# Mutating a minibinder against a Phage Tail Protein X family protein

The target was a Phage Tail Protein X family protein from Nocardiaceae, possibly just one domain of it.

Target sequence: MIKTHTVVAGDTLSAIAKRFYGQAALFDLIAAASGVRDPDLIQIGMVLIIPEVSRKHTVVDGETLSGLAGHFYHPQNSHLFPLIAAANGISDPDEIQTGQVLIIPGIVYKVVSGDTLSKLAKRFYGDETLFPLIADANEIANPDVIRVGQELIIPRRARR

Starting binder, a helical design of 64 residues: SLTPSQERVYERAKDLFKQAKKNGDRVLLEALIMQLHFMKGKSKDTKFSELLDMVEKALEELEQ

The site centred on the target's His79 to Asp94, a largely nonpolar stretch of helix and loop ending in acidic residues. Beside it lay a strand carrying Tyr109 and Lys110, and a helix carrying Arg123. The binder met this surface with its first two helices and the loop between them.

All structures and outcomes here were computed, so better and worse refer to predictions, never to measured affinities. Each mutant was compared with the parent sequence, meaning the best design up to that point.

## D25L+A31M

Given D25L+A31M, the mutant was expected to fall far short of the parent sequence in binding the target. The binder's loop residue Asp25 had made a hydrogen bond to the target's His79 and a salt bridge to Arg123, while Ala31 in helix 2 lay against the target's Leu83. Leucine can form neither polar interaction, and methionine needs much more room than alanine. The mutant had no reliable docking position, and either mutation could have been responsible.

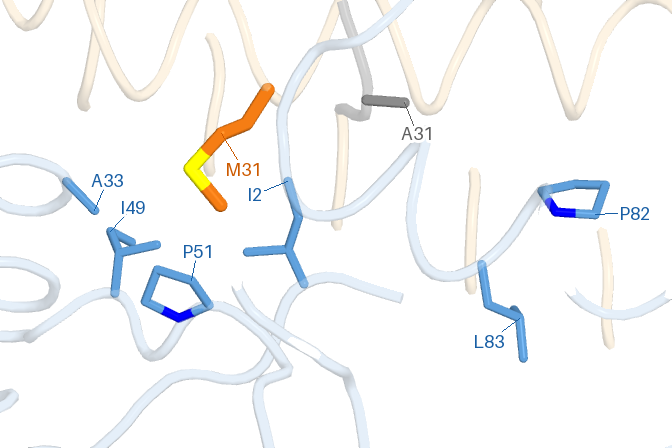
A31M near the target's Pro82 and Leu83, with the old side chain in gray, the new one in orange and target residues in blue. Only one of the repeated predictions is pictured each time, with dashes for its possible hydrogen bonds; the text goes by what most predictions agree on, which may be fewer bonds.

## E30K

With E30K, predicted binding rose sharply. Glu30 in the binder's helix 2 had only grazed the target's Val108, and Lys30 only grazed its Lys110. Such marginal contacts did not explain the gain, though losing a negative charge at the rim may have helped. E30K was carried forward.

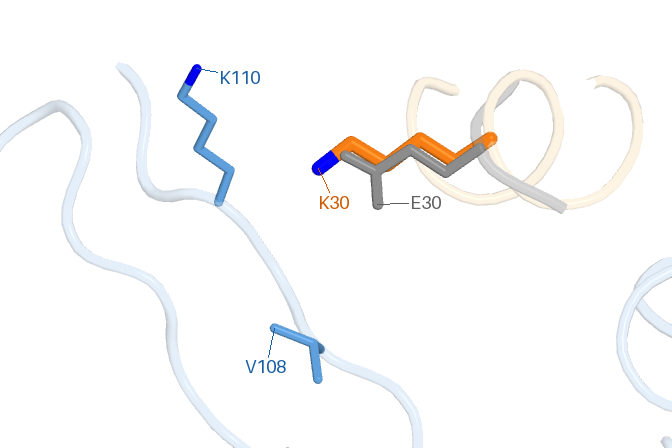
E30K with the target's Val108 and Lys110.

## S5K

Per the model, S5K probably impaired recognition of the target. Ser5, early in the binder's helix 1, had hydrogen-bonded to the target's Asp92. The longer lysine reached the target's Glu95 instead, packing against it and forming a salt bridge. Exposed salt bridges often contribute little, and this one apparently did not make up for the lost hydrogen bond. Ser5 stayed.

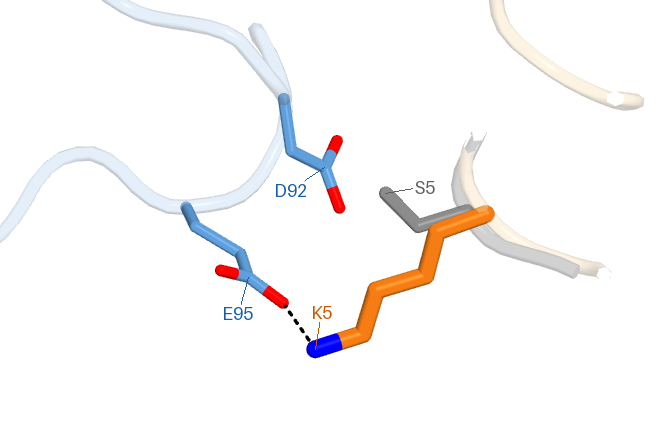
S5K with the target's Asp92 and Glu95.

## L16F+D25L

Modelled engagement of the target by the L16F+D25L mutant waned severely. Leu16 in the binder's helix 1 had rested on the target's Phe81 and Pro82, where a rigid aromatic ring might fit poorly. Leu25 again removed the polar links to the target's His79 and Arg123, and again no convincing complex emerged. That made D25L the common suspect, although it was never tested alone.

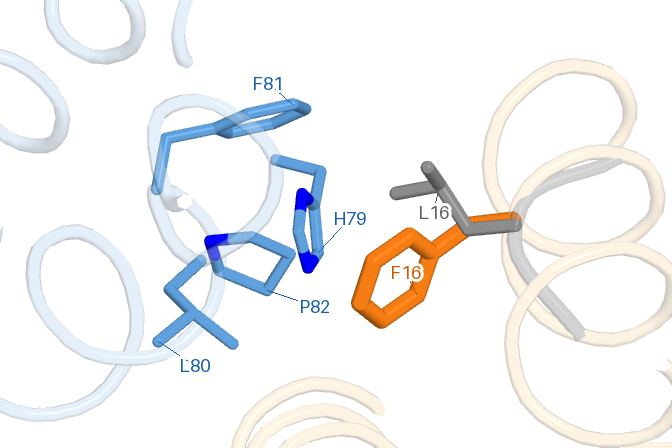
L16F near the target's His79, Leu80, Phe81 and Pro82, with the mutant overlaid on the earlier design's pose.

## K30T

In the K30T mutant, the predicted bond with the target was about as strong as in the parent sequence. The binder's Lys30 had brushed the target's Lys110, whereas Thr30 made no consistent contact. Since a neutral residue served equally well, the earlier gain probably came from removing glutamate more than from adding lysine. Lys30 was retained.

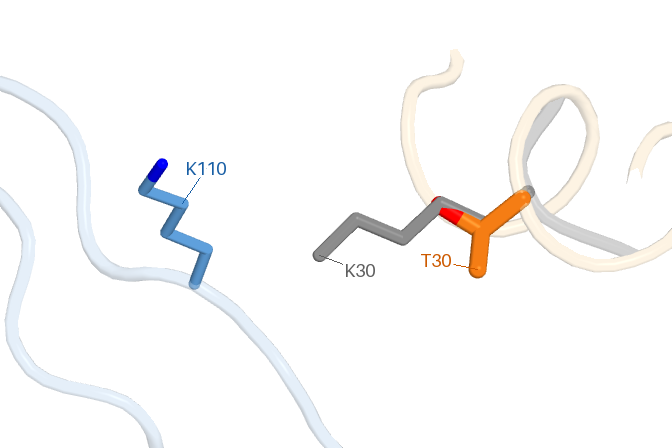
K30T beside the target's Lys110.

## F38L+M39Q

In this model, F38L+M39Q appeared to leave the binder worse at binding the target. Phe38 in the binder's helix 2 had covered the target's Gly89, Ile90 and Ser91, and the smaller leucine lost Ile90. Gln39 kept methionine's packing on the target's Ser91 and added a hydrogen bond to its backbone. The binder's Val9 and Leu28 also picked up the target's Asp92 and Pro82, respectively. Losing the ring may have outweighed these additions, but the two mutations could not be separated.

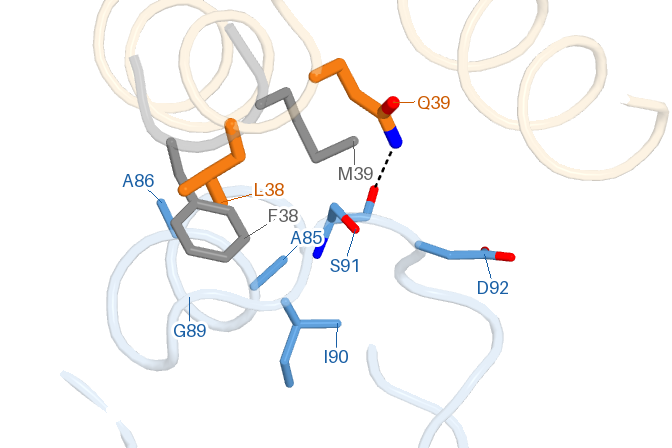
F38L+M39Q with the target's Ala86, Gly89, Ile90 and Ser91.

## F38N

Given F38N, the mutant was expected to bind the target far less well than the parent sequence. The binder's Asn38 hydrogen-bonded to the backbone of the target's Ala86, and its Lys42 gained a hydrogen bond to the target's Ser91. However, position 38 no longer packed on the target's Gly89, Ile90 or Ser91. This single mutation suggested that a broad nonpolar face was worth more on that loop than extra hydrogen bonds.

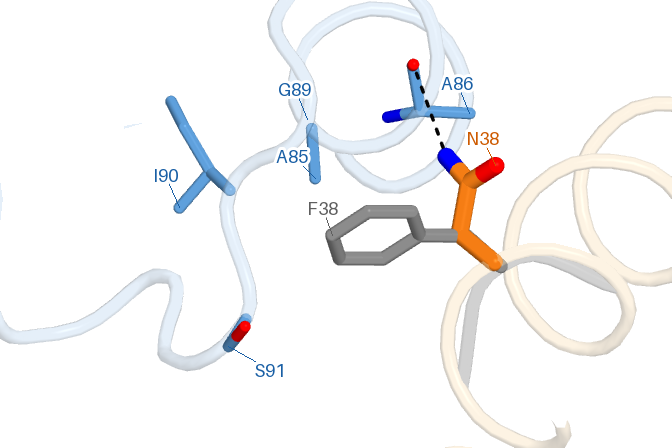
F38N with the target's Ala86, Gly89, Ile90 and Ser91.

## Q35E

With Q35E, computed binding dropped steeply. Glutamine and glutamate at this helix 2 position both packed on the target's Pro82. Elsewhere, the binder's Leu32 lost Pro82, and its Val27 traded the target's Arg123 for Ile107. Since the two side chains are nearly the same shape, charge was the likely problem: a carboxylate is costly to shield from water among prolines and alanines.

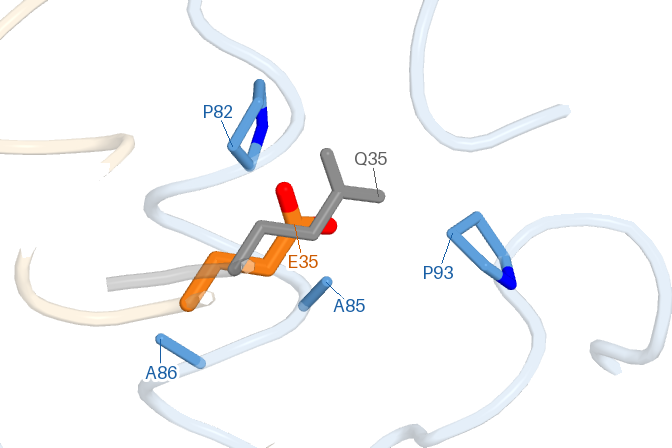
Q35E with the target's Pro82, Ala85, Ala86 and Pro93.

## Q35E+M39H

Per the model, Q35E+M39H probably impaired recognition of the target badly. It again placed a charge by the target's Pro82, and replaced the binder's flexible Met39, which had lain on the target's Ser91, with a polar ring. No dependable binding mode was found. Q35E had been harmful enough alone that little could be concluded about histidine, except that it offered no rescue.

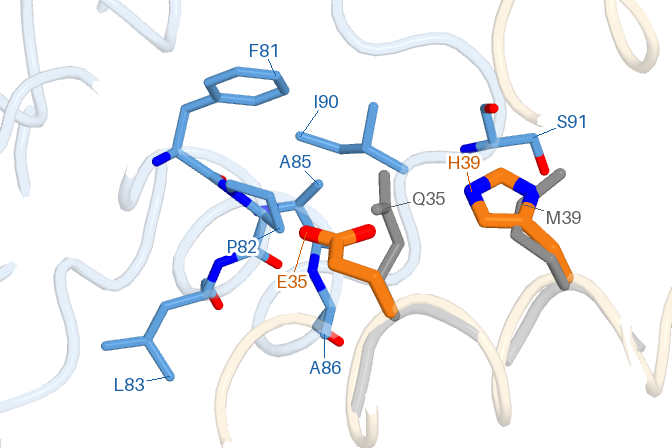
Q35E+M39H near the target's Pro82, Ala86 and Ser91, with the mutant overlaid on the earlier design's pose.

## V27A+L32G

Predicted engagement by the V27A+L32G mutant fell away sharply. In the binder's helix 2, Val27 had nestled against the target's Leu80, Tyr109 and Arg123, and Leu32 against its Pro82. The model could not place the mutant with confidence. Both mutations removed hydrophobic surface, and glycine also tends to destabilize helices, so packing, folding or both may have suffered.

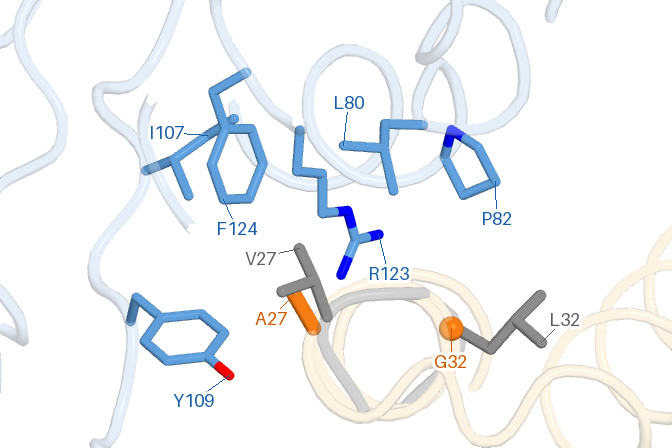
V27A+L32G near the target's Leu80, Pro82, Tyr109 and Arg123, with the mutant overlaid on the earlier design's pose.

## R26W

In the R26W mutant, the modelled bond with the target was stronger than in the parent sequence. Arg26, at the start of the binder's helix 2, had packed on the target's Val112, while tryptophan spread across Tyr109, Lys110 and Val112. Its flat ring probably suited this strand, including the hydrocarbon stem of the lysine.

The binder's Leu16 and Leu62 also gained the target's His79 and Val112, respectively. In exchange, its Asp25 and Leu28 lost their links to His79, and Val27 lost Arg123. R26W joined E30K in the parent sequence.

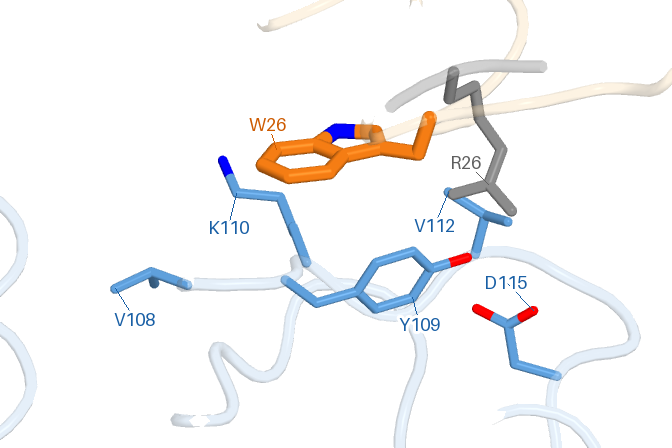
R26W with the target's Tyr109, Lys110 and Val112.

## Q35W+E56K

In this model, Q35W+E56K appeared to leave the binder better at binding the target. The binder's Gln35 had packed only on the target's Pro82. Trp35 covered Phe81, Pro82, Ala85, Ala86 and Pro93, and hydrogen-bonded to the backbone of the target's Ile90. An indole suits such a hollow, offering a large nonpolar face with a hydrogen-bond donor on its edge.

Position 56, in the binder's helix 3, had no consistent target contact as glutamate or lysine. The contacts pointed to tryptophan, but neither mutation was tested alone, and the charge reversal may have contributed. Both were carried forward.

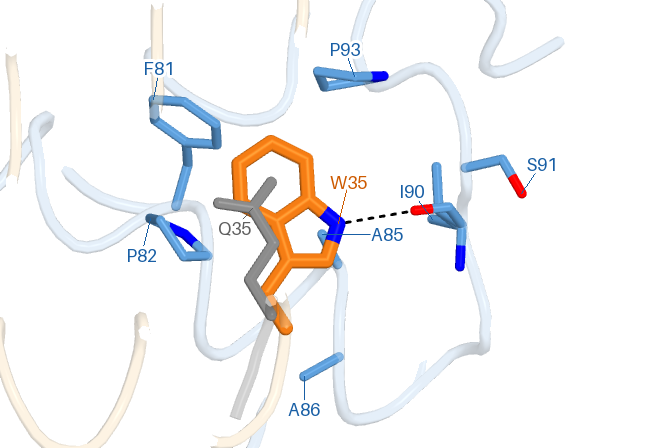
Q35W with the target's Phe81, Pro82, Ala85, Ala86, Ile90 and Pro93.

## R12L

Given R12L, the mutant was expected to roughly equal the parent sequence in binding the target. Arg12 in the binder's helix 1 had packed on the target's Phe81 and formed a salt bridge with Asp94. Leucine kept only the packing, and the binder's Gln19 lost touch with the target's His79. The salt bridge therefore seemed dispensable, at least with leucine covering Phe81. Arg12 remained.

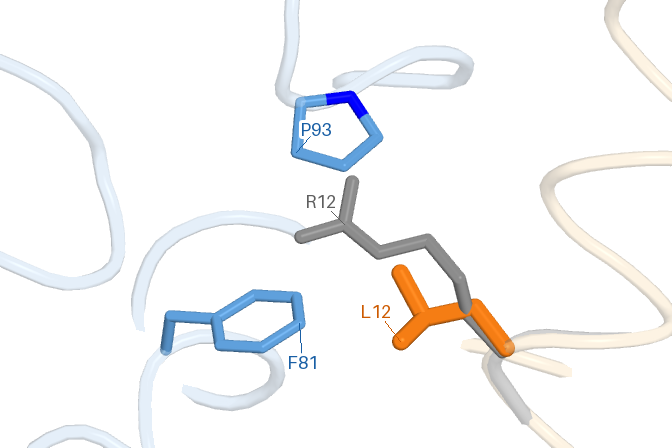
R12L near the target's Phe81 and Pro93, with the old binder overlaid on the new pose.

## A31K+L62I

With A31K+L62I, predicted binding dropped heavily. The binder's Ala31 had sat against the target's Pro82 and Leu83, and Leu62 in helix 3 had touched its Val112. No credible complex was obtained. A long, charged lysine in a close nonpolar contact seemed the likelier cause, in keeping with the mutant containing A31M, but neither mutation at position 31 was isolated.

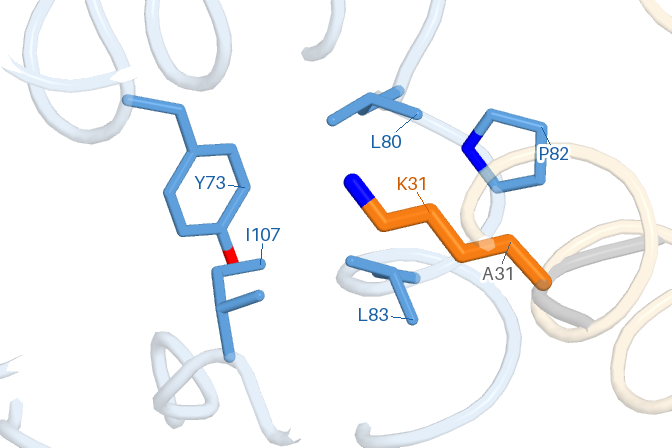
A31K near the target's Leu80, Pro82, Leu83 and Ile107, with the mutant overlaid on the earlier design's pose.

## D25N+V27W

Per the model, D25N+V27W probably weakened recognition of the target greatly. The binder's Asn25 kept the hydrogen bond to the target's His79 but lost the salt bridge to Arg123. Trp27 retained valine's contacts with the target's Leu80, Ile107 and Tyr109, and added Val108, Phe124 and Ile154.

Meanwhile, the binder's Gln19, Trp26 and Ala31 lost the target's His79, Val112 and Pro82, respectively. The bulky ring may have pried its neighbours away, and the missing charge may also have hurt.

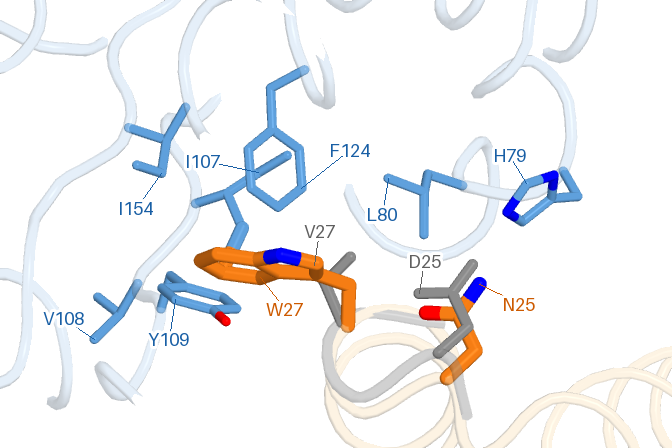
D25N+V27W with the target's His79, Leu80, Ile107, Tyr109 and Phe124.

## V27I

Computed engagement of the target by the V27I mutant waned greatly. The binder's Ile27 kept the target's Leu80, Ile107 and Tyr109 and reached Phe124, while its Met34 gained the target's Ala25. However, the binder's Trp26 and Leu62 both lost the target's Val112, and Gln19 lost His79. As with tryptophan, reaching Phe124 came with losses nearby, suggesting that even one extra carbon disturbed how the helix sat.

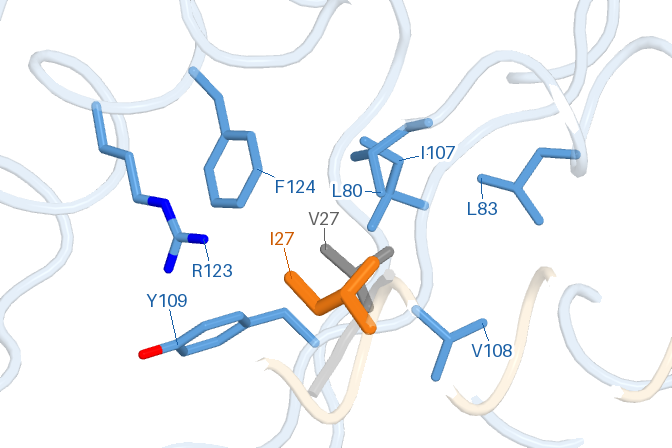
V27I with the target's Leu80, Ile107, Tyr109 and Phe124.

## The final design

The best design carried R26W+E30K+Q35W+E56K. It was predicted to bind far better than the starting binder, with a confidently modelled interface.

Final sequence: SLTPSQERVYERAKDLFKQAKKNGDWVLLKALIMWLHFMKGKSKDTKFSELLDMVKKALEELEQ

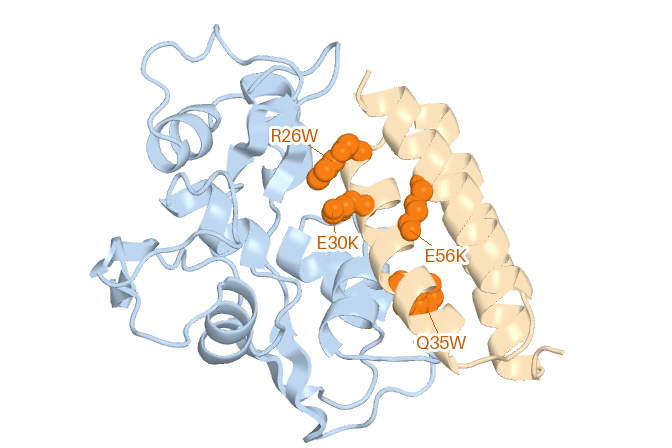
The whole final complex, with the target in pale blue, the binder in pale orange and the side chains that differ from the start as orange spheres.

## What this target wants from a binder

The predictions favored an interface carried by helix 2, with large aromatic side chains at three binder positions. Trp26 lay across the target's Tyr109, Lys110 and Val112, and Phe38 covered its loop from Gly89 to Ser91. Trp35 filled the hollow around the target's Pro82 and Ala86, although its apparent benefit was seen only alongside E56K.

Between those rings, the predictions favored small nonpolar residues: valine at binder position 27 and probably alanine at 31. They also supported keeping the binder's Ser5 against the target's Asp92 and, on evidence from double mutants only, its Asp25 against His79 and Arg123. The binder's Leu16, Leu28 and Met39 supplied further packing. Position 12 accepted arginine or leucine, and position 30 lysine or threonine.

The things to avoid, by these predictions, were glutamate at binder positions 30 and 35, a small polar residue at 38, a lysine at 5 and extra bulk at 27. New hydrogen bonds or contacts did not help when they came at the expense of the surrounding fit.